Client: The target is the ADP-ribose pyrophosphatase YjhB, of the NUDIX family: MTATPASFPVSVKGVAVRDGRVLLLRNERSEWELPGGRIERGESPEECLVREVAEETGWRVRAGPILDSWIYHIAAVDRSVFVVTYGCHPDDCGDPVASHEHNDIGLFSPAEAADLHMPDGYKHSIGRWFTMLSGDSNRDRS

The starting design is a 67-residue minibinder: NSVDEFFAKILQMYSVASEYFPDDEEAYKEIIELIKEAMKSASPEQRRLLQKLLEAVEEALEEVQNQ

Computed backbone of the complex, before any changes:
Amino acid sequence: MTATPASFPVSVKGVAVRDGRVLLLRNERSEWELPGGRIERGESPEECLVREVAEETGWRVRAGPILDSWIYHIAAVDRSVFVVTYGCHPDDCGDPVASHEHNDIGLFSPAEAADLHMPDGYKHSIGRWFTMLSGDSNRDRS
Amino acid sequence: NSVDEFFAKILQMYSVASEYFPDDEEAYKEIIELIKEAMKSASPEQRRLLQKLLEAVEEALEEVQNQ
């Protein structure tokens, strides 16, 4: 019997927001997802996040706070991963450009993202980050 | 912050174990002990995040023990 990977390999995902819109990628199953992926050997989760967002979207980001973690069962392939989501702070980069690994890329308001075909865990993380960002800037302005 | 750094360090340890040393029962046990100790001083939100990681590592350990 060959060795198999653990039940829940880690996937690090980033919620990157610019001008009130979240950066999302569309996969081959027409599902929207957060950019991110597997941690490479010798890499911290934050280094993984920065690398994956750059590779997949062309954006340079700085890792922000951890937003959520959960076991995500991917029904289509009957696999489970342990997902950790981070808030992200993009640098002043140009328009994002999807790598050939994804079918589409977009910037969405919170309302638009809520209506996308996308796993609920990602939608929850997006909501958490927008709430946290709004709280930071939500001082009395009269 | 230091609590996010601690979570990330434990997460990295689990990622290494699960990807490269999936049969290392002692590594999973060590990670479980680290998580449980961290939960004693964590905020309620940080305990929630750690509890989810604990569940994942415990399932990985059970898988190894049942091989």

Where does it sit?

Consultant: Its first and third helices lie across a nonpolar patch formed by the target's F8, V10, P45, I66, I71, F82 and V84, with the target's charged R38, D68 and R128 around it. All structures and changes in binding here are predictions from a computational model, not measurements. Each step is compared with the baseline, the best design so far.

Client: The first step combines E19Q and A56E. In helix 1, E19 forms a salt bridge with the target's R38; in helix 3, A56 nestles against its F8, I71 and F82. What happens?

Consultant: The modelled interface deteriorates sharply, and the binder shifts to a different pose. Q19 only grazes the target's R29, E33 and R38, while E56 finds no lasting partner. Losing a charge pair and pushing a carboxylate into a nonpolar spot could both hurt, but their effects cannot be separated.

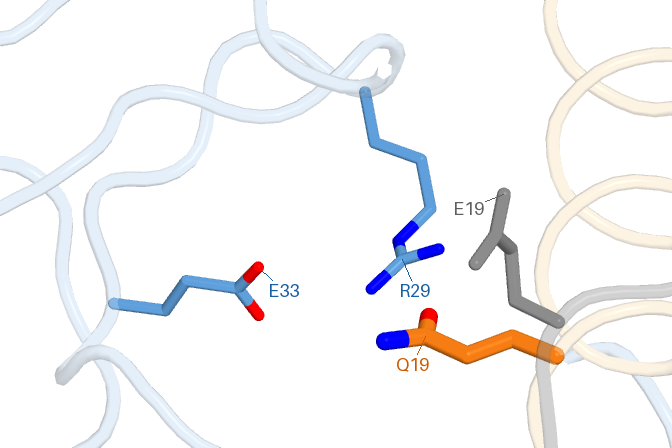
E19Q near the target's R29 and E33, with the old binder overlaid on the new pose, the old side chain gray, the new one orange and target residues blue. Only one of the repeated predictions is pictured each time, with dashes for its possible hydrogen bonds; the text counts only contacts that most of the models share.

Client: What about S18Q? This helix 1 serine just brushes the target's P9.

Consultant: It brings a large deterioration in the modelled interface. Q18 hydrogen bonds to the target's S7, but the binder's E19 loses its salt bridge with R38. The longer side chain may nudge this end of the helix out of place.

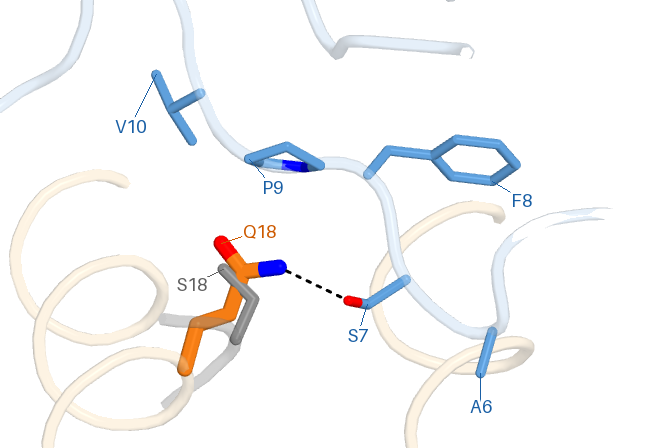
S18Q beside target residues A6 to V10.

Client: And Q12Y, where the helix 1 glutamine hydrogen bonds to the backbone of the target's E43?

Consultant: The modelled interface deteriorates. Y12 rests against the target's I39 and E43 and bonds to the G42 backbone, while the binder's K52 loses touch with the target's F82. A rigid ring probably fits this loop less well than a flexible amide.

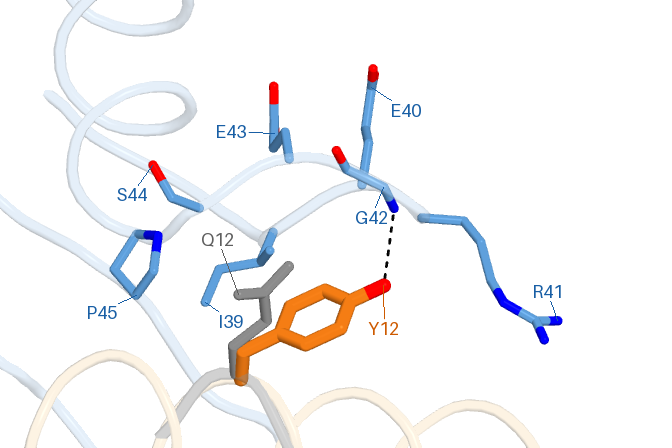
Q12Y along the target's I39 to P45.

Client: Next are E45H and E59A, both in helix 3. E45 has a salt bridge with the target's R128, and E59 leans on its F8.

Consultant: Here the modelled interface improves, and both mutations enter the baseline. H45 lies against the target's L67 and R128, hydrogen bonding to R128 and the I66 backbone. A59 has no regular contact. Histidine's mix of packing and polar bonding may suit this site, though removing a charge beside the target's F8 could also contribute.

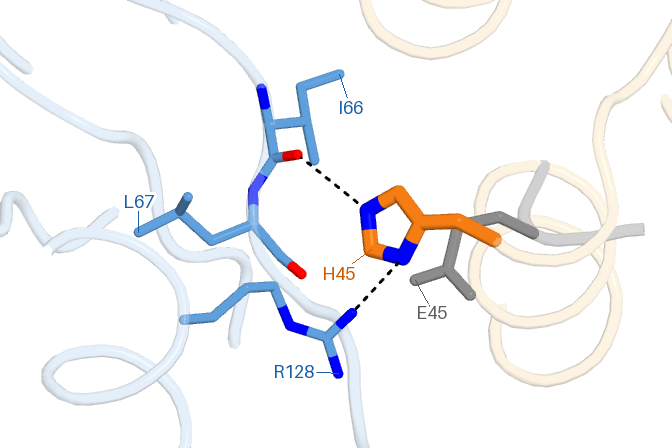
E45H with the target's I66, L67 and R128.

Client: D4, early in helix 1, now rests on the target's I66. How does D4R fare?

Consultant: With arginine there, the modelled interface deteriorates, despite a new salt bridge to the target's E46 and hydrogen bonds to its A63 and G64 backbone. The I66 contact goes, and exposed polar bonds may be poor compensation because they compete with water.

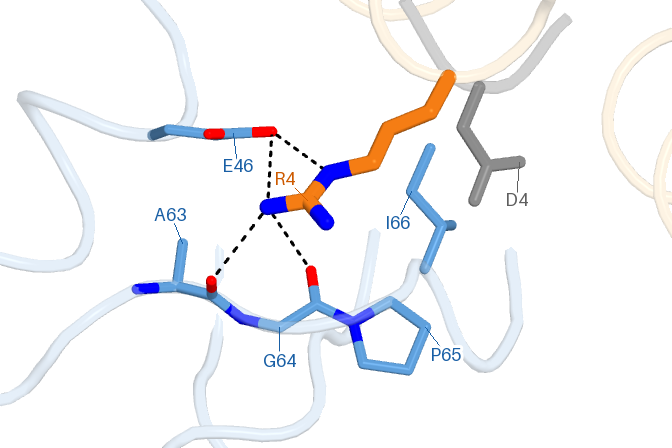
D4R near the target's E46 and A63 to I66.

Client: S18Q comes up again on this baseline, where the serine lightly touches the target's S7 and F8.

Consultant: Once more the modelled interface deteriorates severely. Q18 meets the target's F8 and bonds to its backbone, yet the salt bridge from binder E19 to target R38 disappears again. The repetition suggests that glutamine here is hard to reconcile with that bridge.

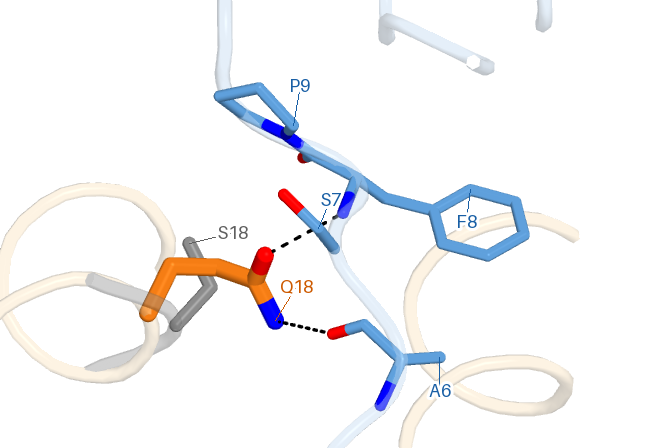
S18Q beside the target's A6, S7, F8 and P9.

Client: What does Y20Q do? The helix 1 tyrosine lies against the target's R41.

Consultant: It leaves the modelled interface about level, so Y20 stays. Glutamine also touches R41, and the binder's D4 gains a hydrogen bond to the target's I66 backbone. The aromatic ring seems dispensable.

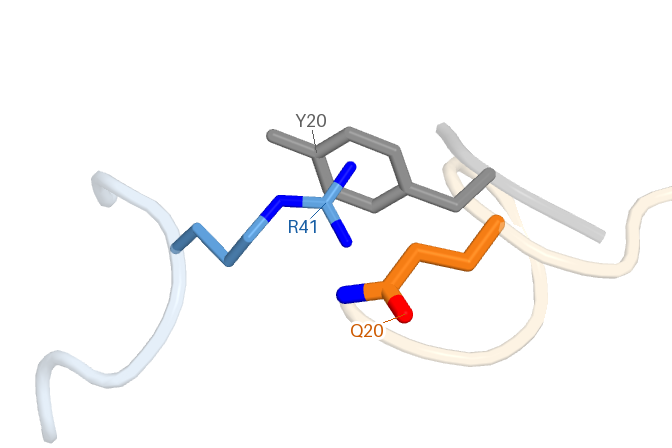
Y20Q next to the target's R41.

Client: Now F7Y together with Q12Y, in helix 1. F7 contacts the target's I66 and V84, and Q12 bonds to its E43 backbone.

Consultant: The pair makes the modelled interface deteriorate. Y7 keeps I66 but loses V84, while Y12 meets the target's I39 and bonds to its G42 backbone. A hydroxyl may be unwelcome in the nonpolar patch, but Q12Y was already unfavorable alone, so F7Y's share is uncertain.

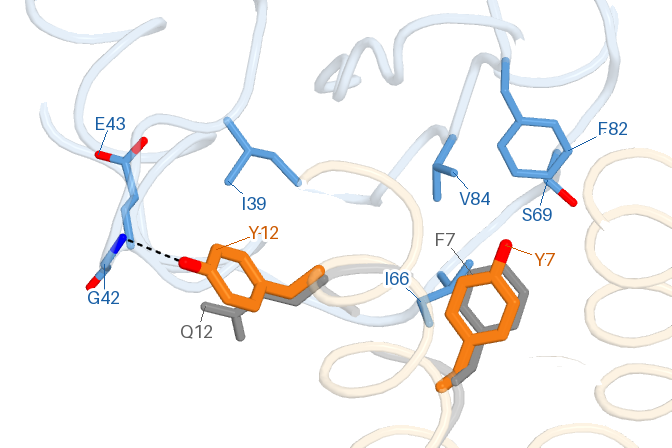
F7Y and Q12Y among the target's I39, G42, E43, I66, F82 and V84.

Client: Late in helix 3, E63 touches the target's A6. What follows from E63K?

Consultant: A steep deterioration of the modelled interface, with a changed pose. K63 holds on to nothing on the target. Reversing the charge may disturb the helix or its docking, but that small lost contact hardly explains the size of the effect.

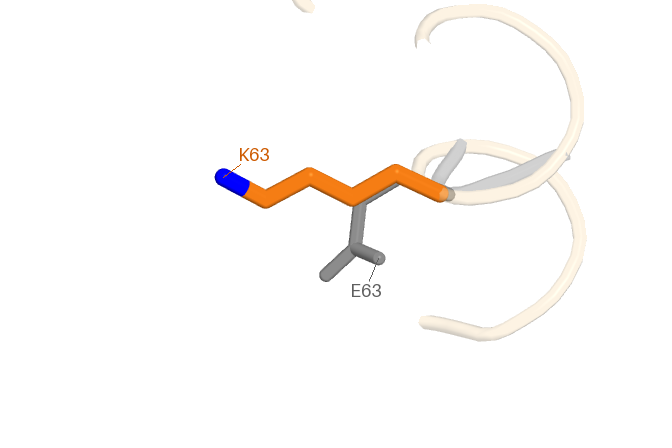
E63K with the old binder overlaid on the new pose and no target residue near enough to draw.

Client: How about A8I, where the helix 1 alanine sits against the target's P45?

Consultant: The modelled interface deteriorates. I8 reaches both P45 and I66 on the target, but the binder's D4 loses I66 and its F7 loses V84. The branched side chain seems to gain contact by crowding out its neighbors.

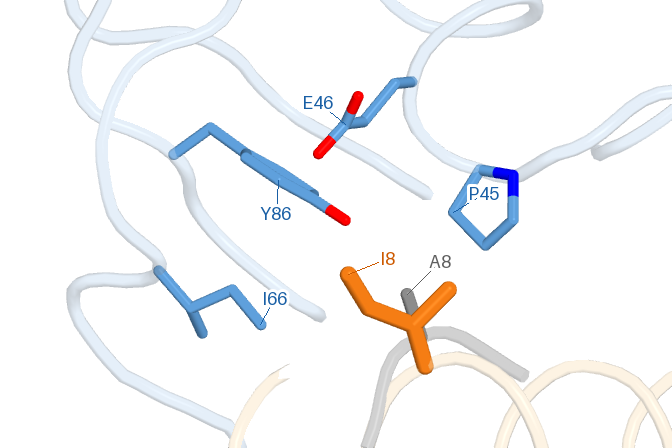
A8I with the target's P45, E46, I66 and Y86.

Client: Back at Y20, which rests on the target's R41, the mutation is Y20E.

Consultant: The modelled interface is essentially unchanged, and the baseline stands. E20 makes a salt bridge with R41, and the binder's D4 again bonds to the target's I66 backbone. Tyrosine, glutamine and glutamate fare alike, so this position probably contributes little.

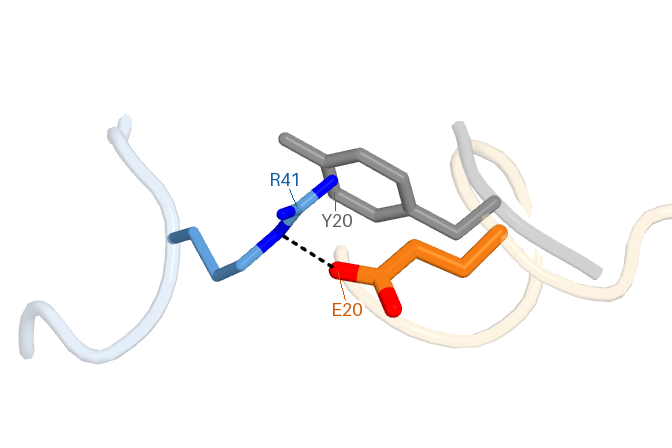
Y20E next to the target's R41.

Client: Then H45Y with K52H, in helix 3. H45 engages the target's I66 backbone, L67 and R128; K52 lies along its S69 and F82.

Consultant: The modelled interface holds steady, and neither is kept. Y45 retains the L67 and R128 contacts and bonds to the target's L67 and D68 backbone instead. H52 keeps its predecessor's partners, adding the target's W70 and a bond to the S69 backbone. Both rings may be adequate substitutes, or their effects may cancel.

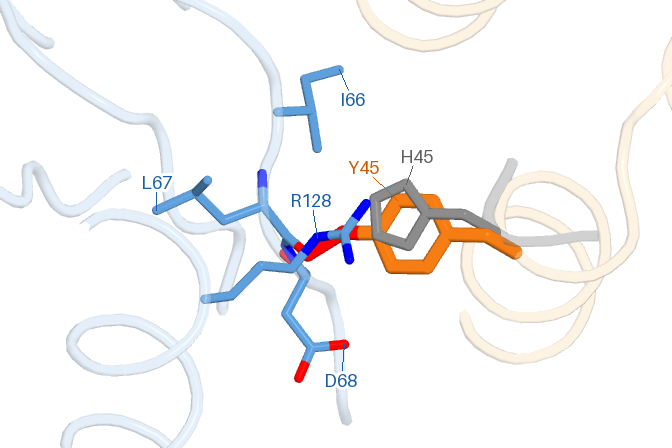
H45Y with the target's I66, L67, D68 and R128.

Client: And K52Y alone, replacing that lysine beside the target's S69 and F82?

Consultant: This time the modelled interface deteriorates. Y52 touches the target's W70 and F82 but leaves S69. The binder's A56 loses the target's I71 and F82, and H45 loses its backbone bond to I66. Helix 1 gains some contact, but the larger ring probably unseats helix 3.

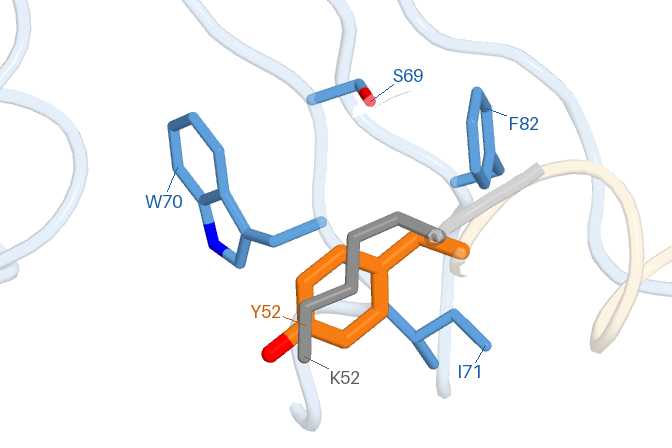
K52Y near the target's S69, W70, I71 and F82.

Client: Its neighbor L53 also meets the target's F82. What is the result of L53V?

Consultant: Deterioration of the modelled interface, although V53 still reaches F82. The binder's Q12, Y14 and S18 gain contacts, while D4 and H45 lose theirs with the target's I66, and L11 with V10. Shorter and less suited to helices, valine may alter how the helices settle.

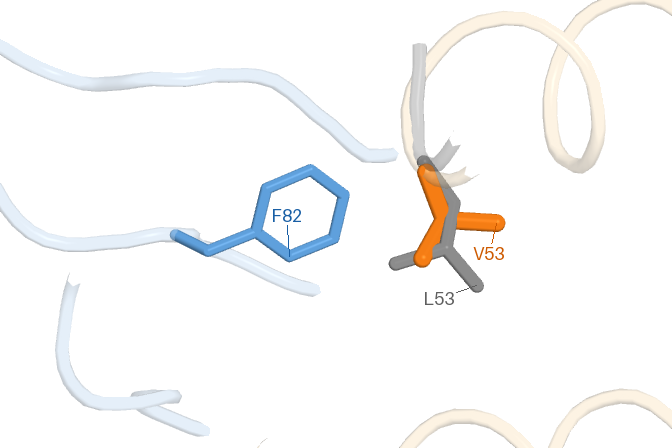
L53V against the target's F82.

Client: Next come Y14F and H45E. In helix 1, Y14 bonds to the target's F8 backbone and touches V10; H45 engages its I66, L67 and R128.

Consultant: Together they cause the modelled interface to deteriorate. F14 contacts the target's F8, V10 and F82 but lacks the hydroxyl for that bond, and E45 returns to just a salt bridge with R128. The binder's S18 and R48 gain bonds to the target's backbone, while K52 loses the target's F82. Either mutation could be responsible.

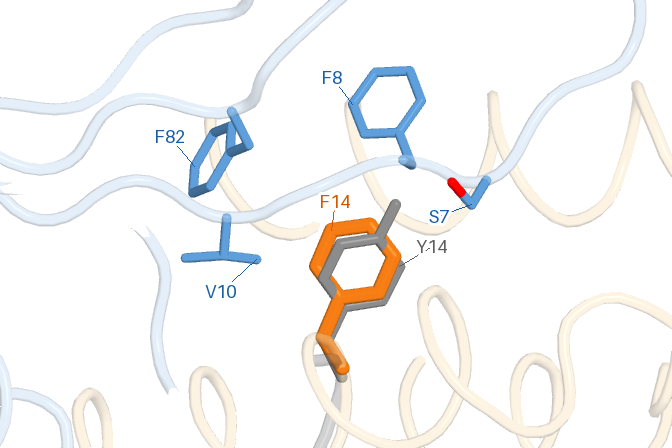
Y14F with the target's S7, F8, V10 and F82.

Client: F21, in the loop after helix 1, leans on the target's R41. Does F21I matter?

Consultant: The modelled interface barely changes, so F21 remains. I21 has no consistent target contact, and the binder's A60 picks up the target's S7. Again, touching R41 appears to be worth little.

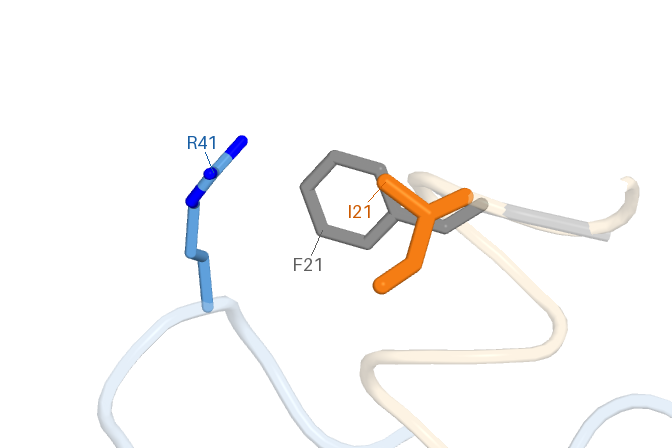
F21I near the target's R41.

Client: What about F7L, at the helix 1 phenylalanine that spans the target's I66 and V84?

Consultant: The modelled interface deteriorates greatly. L7 keeps only I66, and the binder's L11 loses the target's V10. Leucine is hydrophobic too, but presumably cannot fill the space as the broad ring does.

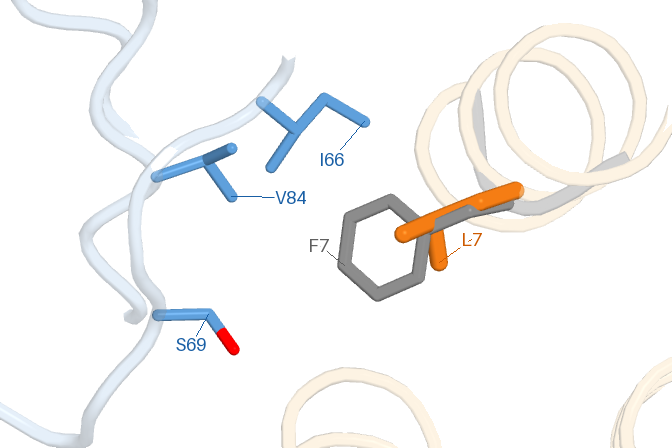
F7L with the target's I66, S69 and V84.

Client: In helix 3, A60 has only a glancing contact with the target's A6. What does A60S do?

Consultant: The modelled interface improves, and S60 joins the baseline. It hydrogen bonds to the A6 backbone through both its side chain and its own backbone, and the binder's S18 gains a bond to the target's F8 backbone. A small hydroxyl likely helps secure this target loop without crowding it.

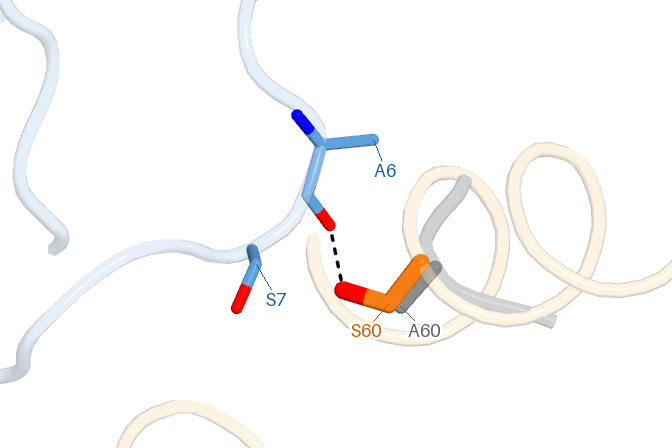
A60S beside the target's A6 and S7.

Client: Now D4G with F7L. D4 touches the target's I66, and F7 its I66 and V84.

Consultant: The modelled interface suffers a major deterioration. G4 loses hold of the target, L7 keeps only I66, and the binder's L11 again loses the target's V10. F7L alone did similar damage earlier, so glycine need not be the cause, though it offers no rescue.

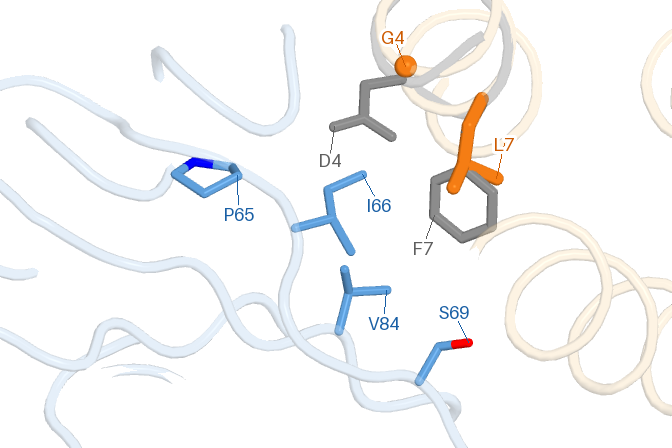
D4G and F7L near the target's P65, I66, S69 and V84.

Client: Which design comes out best?

Consultant: The one carrying E45H, E59A and A60S. Its interface is confidently predicted, and its modelled binding is far better than the start's: NSVDEFFAKILQMYSVASEYFPDDEEAYKEIIELIKEAMKSASPHQRRLLQKLLEAVEASLEEVQNQ

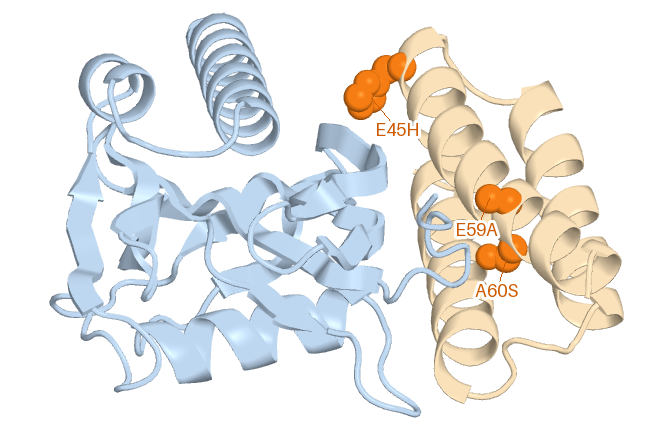
The whole final complex, with the target pale blue, the binder pale orange and side chains that differ from the start as orange spheres.

Client: So what does this target want from a binder?

Consultant: The predictions favor a closely fitted nonpolar center. On the binder, that means phenylalanine at 7 against the target's I66 and V84, leucine at 53 against its F82, and a small A8 against its P45. The binder's L11, never varied, and A56 complete this center.

Around it, they favor modest side chains that bond to the target's backbone: Q12 to E43, S18 to F8 and S60 to A6. At binder position 45, a polar ring suits the target's L67 and R128, although it was never changed alone. The binder's Y14, K52 and E19, with its bridge to the target's R38, look worth keeping, while positions 20 and 21 are tolerant.

They disfavor extra bulk at binder positions 8, 12 and 18, tyrosine at 52, smaller side chains at 7 and 53, positive charge at 4 or 63, and possibly a charge at 56. A new contact is seldom predicted to help when it displaces those already holding the helices against the target.